Side-chain substitutions in a minibinder against a DUF1805 domain protein

The target, a DUF1805 domain-containing protein from a Bdellovibrionales bacterium: MTLNGYEKMRLDLAMPLLIIRGKRGFVSNPYMNASVCSRKTKEACAIVAGEIHSHHEMIEAKVIEVSDTARALGVRVGMTGGEALARFK

The starting 73-residue minibinder: MEKIEAEFLGDGTFLLKSGKYSIIVNPKKAEFRMTKETYEELLKLSKNNPQAFKSEDYKLIEENGKYILRKIK

The site ran along the target's strand from Glu7 to Leu11, through the loop from Asp12 to Met15, and across Leu17, Ile19, Tyr31 and Met32 to Val36, Lys40 and Glu43. All structures and binding outcomes here were computed, and none came from an experiment. Each mutant was compared with the template, the best design up to that point.

The first mutant combined Met1Ala and Ala30Pro. Met1 had no stable contact, while Ala30, in a strand, rested on the target's Met9. Predicted binding worsened. No reliable pose emerged. Proline lacks a backbone NH and may have disrupted the strand, though it was not tested alone.

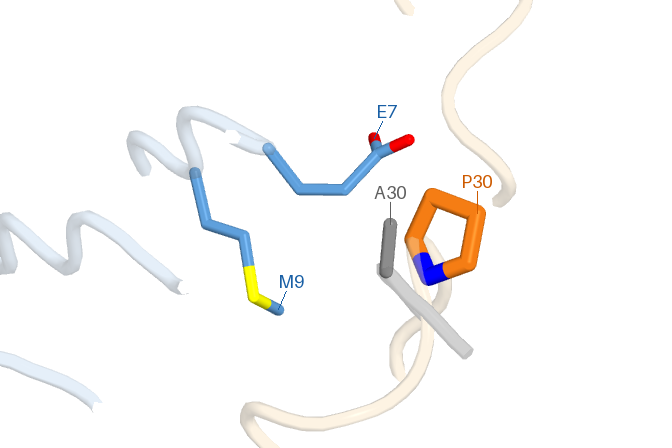
Ala30Pro near the target's Glu7 and Met9, with the old side chain gray, the new one orange and target residues blue. The close-ups each come from a single predicted structure, whose polar contacts are dashed; only those that persist from model to model count as bonds in the text.

Ala52Gly changed a loop residue that lay against the target's Asp12 and shared a backbone hydrogen bond with it. The model gave essentially no change in binding. Gly52 only grazed that residue, but the binder's Gln51 and Phe53 gained backbone bonds to the target, perhaps compensating.

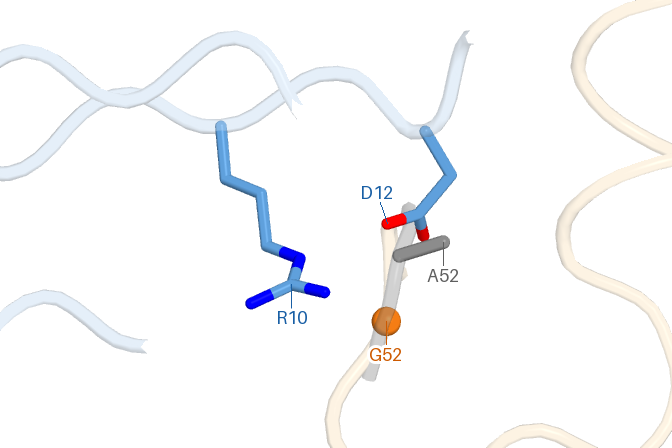
Ala52Gly beside the target's Arg10 and Asp12, with the old binder laid onto the new pose.

Pro27Leu replaced a loop proline that touched the target's Ile19. Predicted affinity increased, and this mutant became the template. Leu27 kept that contact, reached the target's Arg21 and Phe26, and made a backbone hydrogen bond with Arg21. The longer nonpolar side chain probably covered this patch more fully.

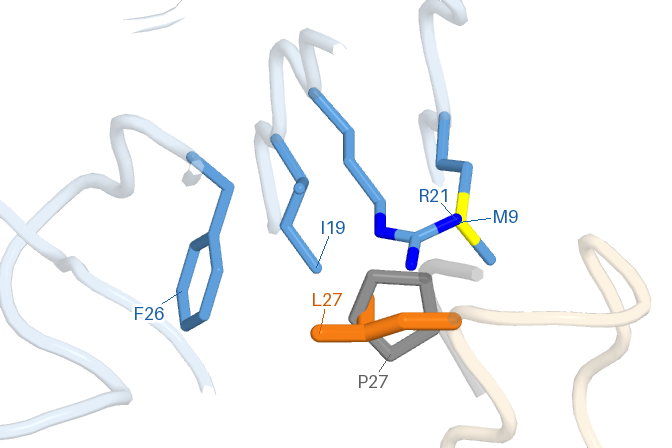
Pro27Leu with the target's Met9, Ile19, Arg21 and Phe26.

Phe8Leu and Leu42Ile came together. Phe8, in the first strand, by now only brushed the target's Val36, and helical Leu42 lay on its Leu11 and Leu13. Predicted binding held steady, and the template stayed. Leu8 met the target's Lys40, while Ile42 kept both leucine contacts, as might be expected of a conservative exchange.

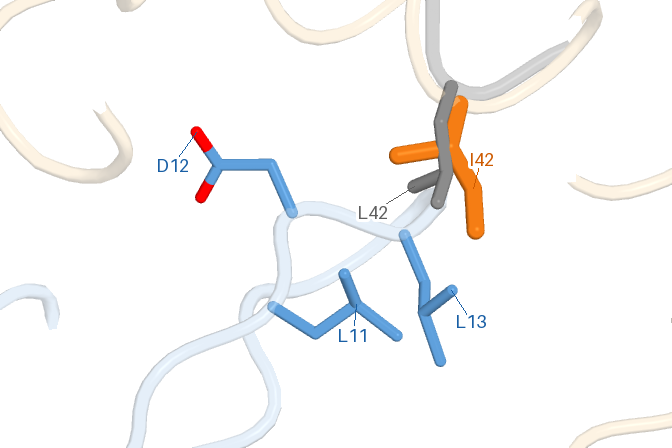
Leu42Ile with the target's Leu11, Asp12 and Leu13.

Ile23Ala shortened a strand residue that also rested on the target's Leu11 and Leu13. The result was a worse binder in the model. Ala23 scarcely reached either leucine, suggesting that a methyl group left this hydrophobic space underfilled.

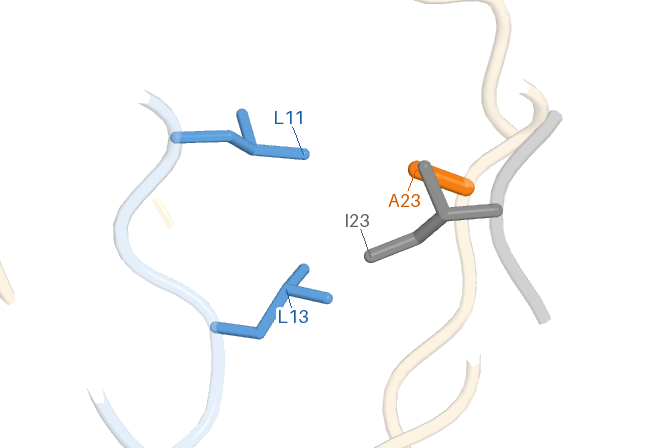
Ile23Ala opposite the target's Leu11 and Leu13.

Ala52Val returned to the loop residue lying on the target's Asp12. Computed affinity roughly matched the template's. Val52 made the same contact. With glycine also neutral, small changes of size here seemed to matter little.

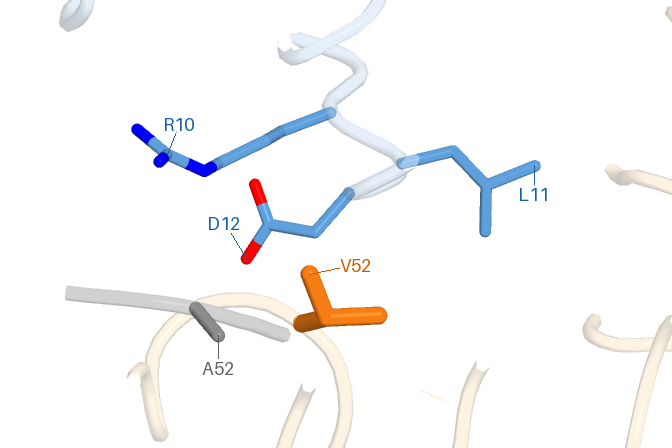
Ala52Val near the target's Arg10, Leu11 and Asp12, with the old binder laid onto the new pose.

Phe8Thr and Leu42Val revisited the ring that skimmed the target's Val36 and the leucine on its Leu11 and Leu13. Predicted binding improved greatly, and both were carried forward. Thr8 lay against the target's Arg39 and Lys40, and Val42 kept only Leu11. The binder's Tyr21 picked up Leu13, and its Ser46 hydrogen-bonded to Asp12. Smaller side chains may have let the surfaces settle together, but neither substitution was isolated.

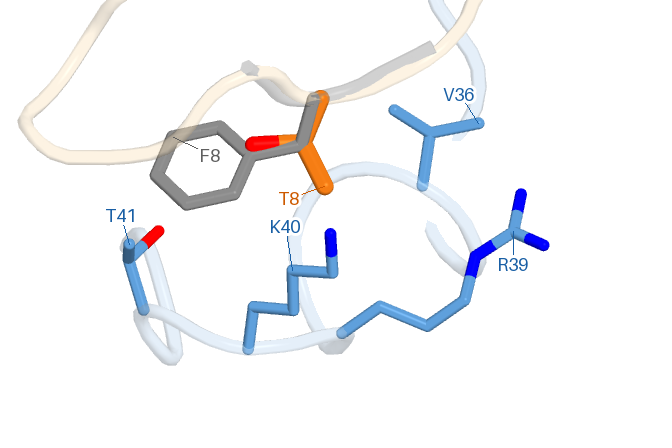
Phe8Thr with the target's Val36, Arg39, Lys40 and Thr41.

Tyr21His, Ala30Asn and Val42Leu altered residues touching, respectively, the target's Leu13, its Glu7 and Met9, and its Leu11. They gave a much worse predicted binder. His21 had no lasting contact, Asn30 traded its packing for a hydrogen bond to Glu7, and Leu42 regained Leu13 while the binder's Ser46 lost its bond to Asp12. Lost packing or renewed crowding could each have contributed.

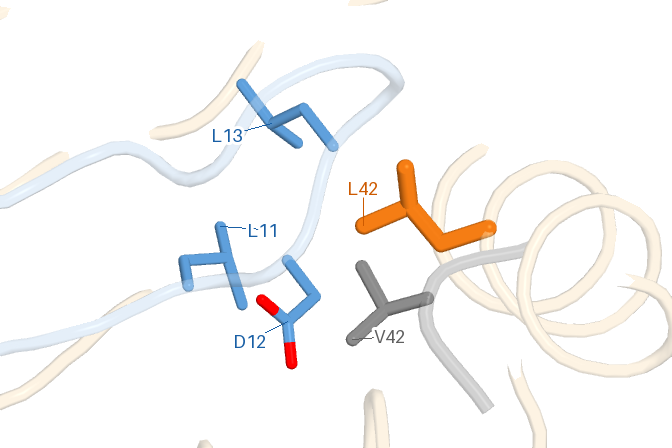
Val42Leu with the target's Leu11, Asp12 and Leu13.

Gly12Pro stiffened a loop at a residue in marginal contact with the target's Glu43. Predicted affinity decreased. Pro12 was just as marginal, but the binder's Thr8 lost Lys40 and its Val25 lost Met32, so the constrained backbone may have shifted the neighboring strands.

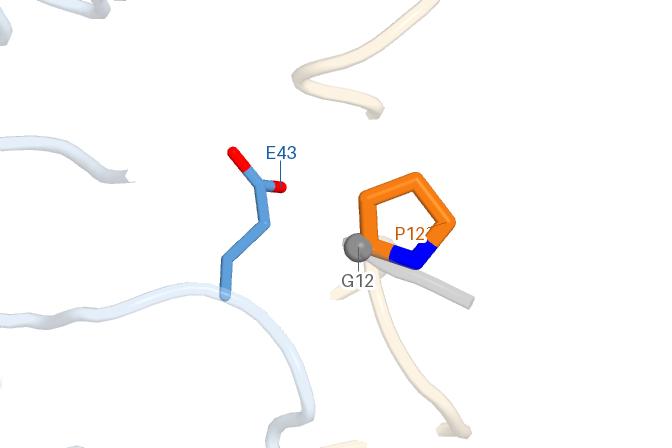
Gly12Pro near the target's Glu43.

Glu2Asp accompanied Phe14Asn. Glu2 hardly touched the target's Ala14 and Tyr31, whereas Phe14, in the second strand, covered its Phe26, Met32, Val36, Cys37 and Glu43. Binding worsened in the prediction. Asp2 made no consistent contact, and Asn14 retained only Met32 and Val36. The likelier cause was surface given up at position 14 with nothing in return.

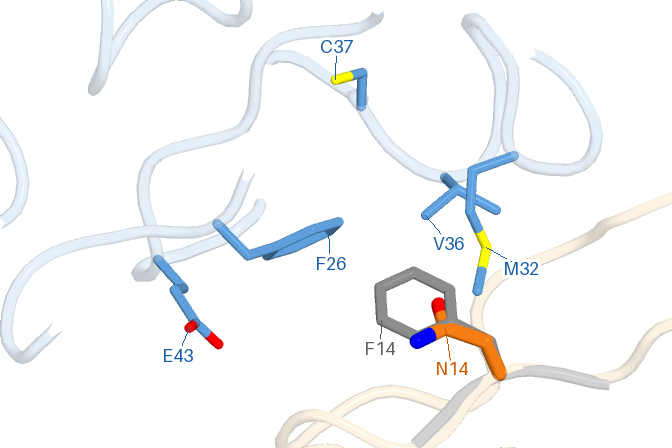
Phe14Asn with the target's Phe26, Met32, Val36, Cys37 and Glu43.

Leu27Asn and Ala30Gly replaced the leucine on the target's Ile19, Arg21 and Phe26 and the alanine on its Glu7 and Met9. The pair made a far poorer binder in the model. Asn27 held only Arg21, and Gly30 barely reached Met9. Both gave up nonpolar contact, which plausibly explained the drop.

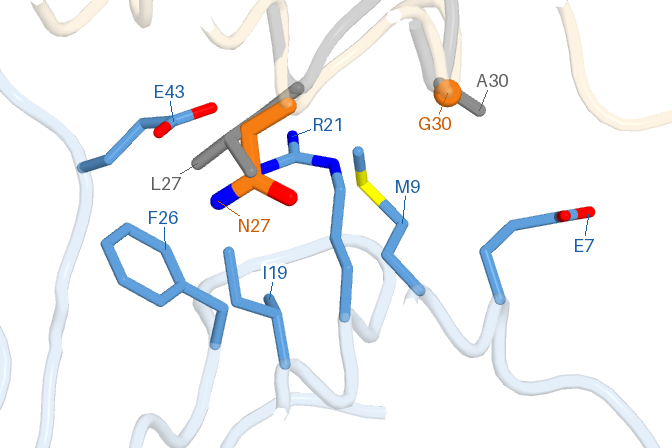
Leu27Asn and Ala30Gly with the target's Glu7, Met9, Ile19, Arg21, Phe26 and Glu43.

Gly12Gln added a side chain where the loop skirted the target's Glu43. Expected affinity stayed level, and the template was unchanged. Gln12 hydrogen-bonded to the target's Arg21 and Glu43, but such bonds may only have replaced those to water, and some packing was lost elsewhere.

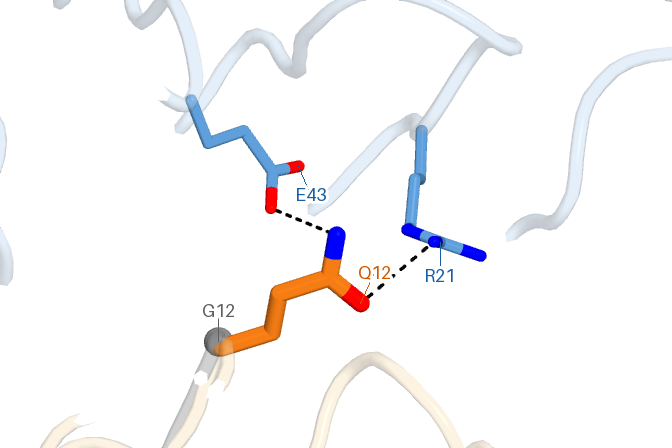
Gly12Gln with the target's Arg21 and Glu43.

Ala30Gln was paired with Phe53Asn. Ala30 touched the target's Glu7 and Met9, and Phe53, in a loop, lay on its Asp12 with a backbone hydrogen bond. Predicted binding improved, making this the template. Gln30 kept both partners, Asn53 only grazed Asp12, and some contacts elsewhere disappeared. The contacts did not explain the gain.

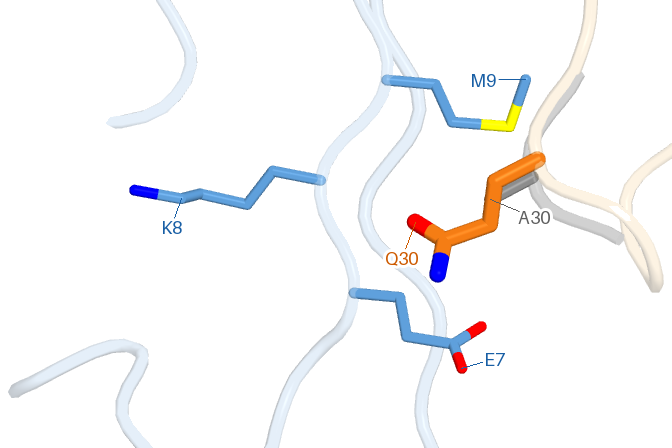
Ala30Gln with the target's Glu7, Lys8 and Met9.

Leu16Asp, Phe32Ala and Lys71Val all changed strand residues. Leu16 touched the target's Leu17, Phe32 spanned its Met9, Arg10, Leu11 and Leu17, and Lys71 hydrogen-bonded to its Lys8 backbone. The model predicted a far worse binder. It found no dependable pose. Burying a charge, removing a central ring or losing the hydrogen bond could each have been responsible.

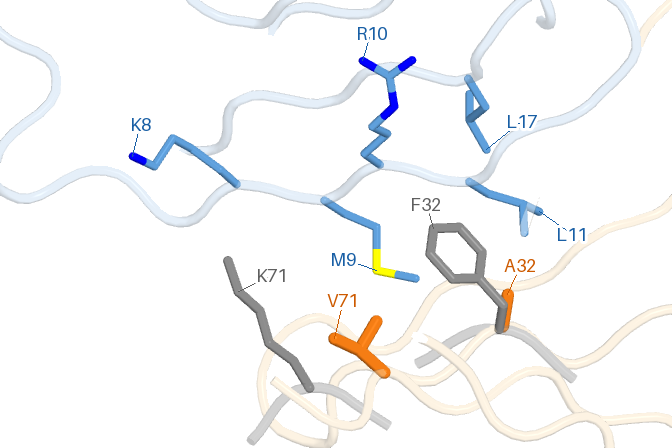
Phe32Ala and Lys71Val with the target's Lys8, Met9, Arg10, Leu11 and Leu17.

Ser46Leu replaced a helix residue that touched and hydrogen-bonded to the target's Asp12. Computed affinity fell. Leu46 still touched the aspartate but could not bond to it, and the binder's Tyr21 lost the target's Leu13 and Ala14. A small hydroxyl side chain probably suited the carboxylate better.

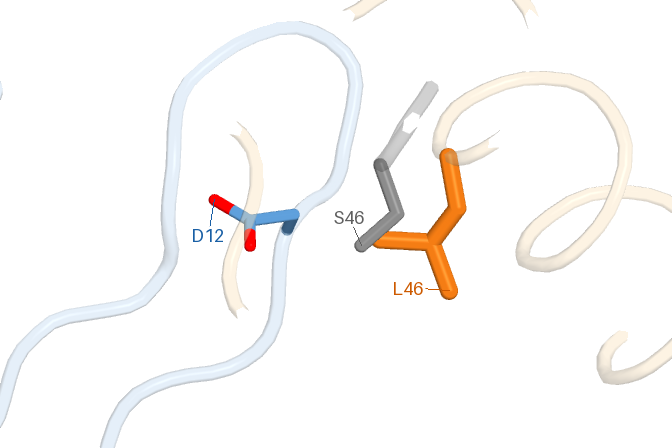
Ser46Leu beside the target's Asp12.

Met1Phe, Phe14Lys and Gln51His were made together. Met1 now rested on the target's Pro30 and Tyr31, Phe14 covered its Phe26, Met32, Val36 and Cys37, and Gln51 lightly touched its Arg10, His53 and Ser54. Predicted binding improved, and all three entered the template. Phe1 extended to the target's Met15 and Asn29, while His51 settled on His53 and Ser54 and made a backbone bond with Arg10. Lys14 kept the same packing partners as asparagine had, but added a salt bridge to Glu43, which may have paid for the missing ring. The credit could not be divided.

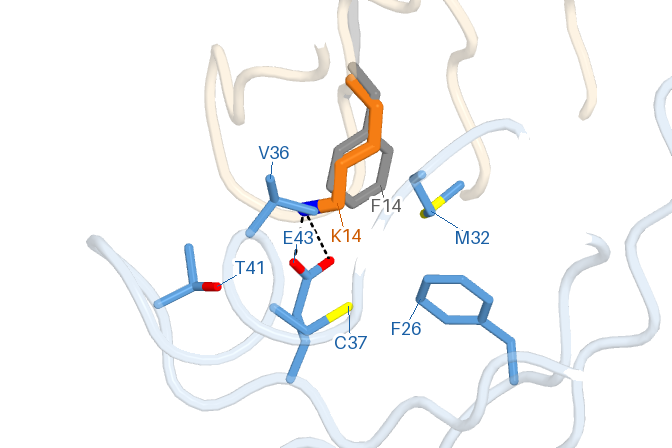
Phe14Lys with the target's Phe26, Met32, Val36, Cys37, Thr41 and Glu43.

Ile23Gln and Leu45Asp changed the strand residue on the target's Leu11 and a helix residue on its Leu13 and Ala14. The outcome was a much weaker predicted binder. No credible pose remained, probably because an amide and a carboxylate were costly to bury against nonpolar side chains.

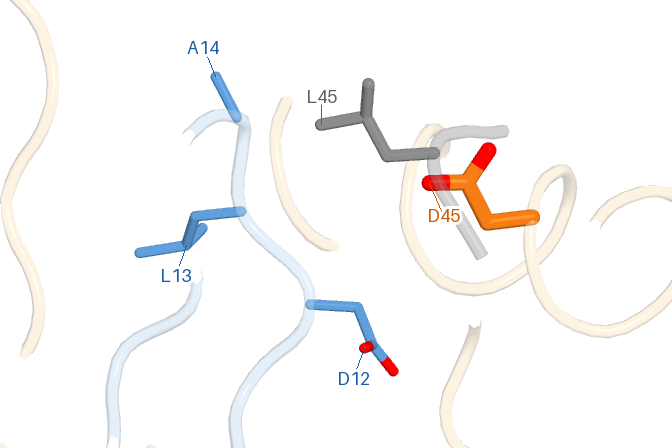
Leu45Asp near the target's Asp12, Leu13 and Ala14, with the mutant laid onto the earlier design's pose.

The best design carried Met1Phe, Phe8Thr, Phe14Lys, Pro27Leu, Ala30Gln, Leu42Val, Gln51His and Phe53Asn. It had a confidently modelled interface and was predicted to bind far better than the start.

Its sequence: FEKIEAETLGDGTKLLKSGKYSIIVNLKKQEFRMTKETYEEVLKLSKNNPHANKSEDYKLIEENGKYILRKIK

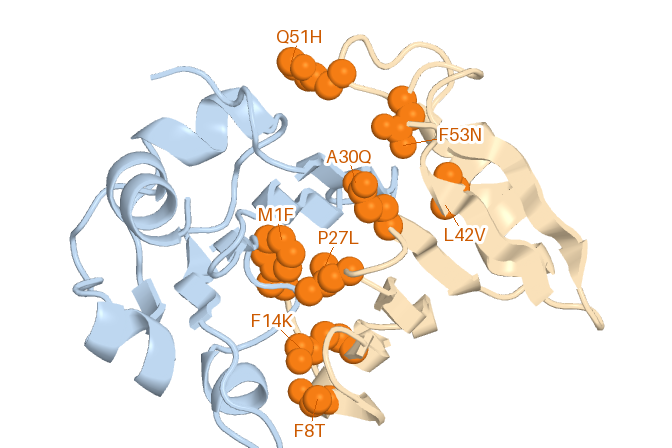
The whole final complex, with the target pale blue, the binder pale orange and side chains differing from the start as orange spheres.

Overall, the predictions favored nonpolar cover of the target's Met9, Leu11, Leu13 and Leu17, supplied by the binder's Leu16, Tyr21, Ile23, Phe32 and Leu45, and of its Ile19 and Phe26, supplied by Leu27. Around that core they favored a small hydrogen-bonding residue at binder position 46, facing Asp12. The best design also held the target's Lys8 and Arg10 backbone through Lys71 and Tyr58. Other features were favored only in combination: the smaller Thr8 and Val42, Gln30 with Asn53, and a lysine at 14 facing Glu43 together with rings at 1 and 51. Position 52 tolerated glycine or valine. The predictions argued against shrinking core side chains or making them polar, against bulky nonpolar residues at 46, and against proline at 12 and probably at 30.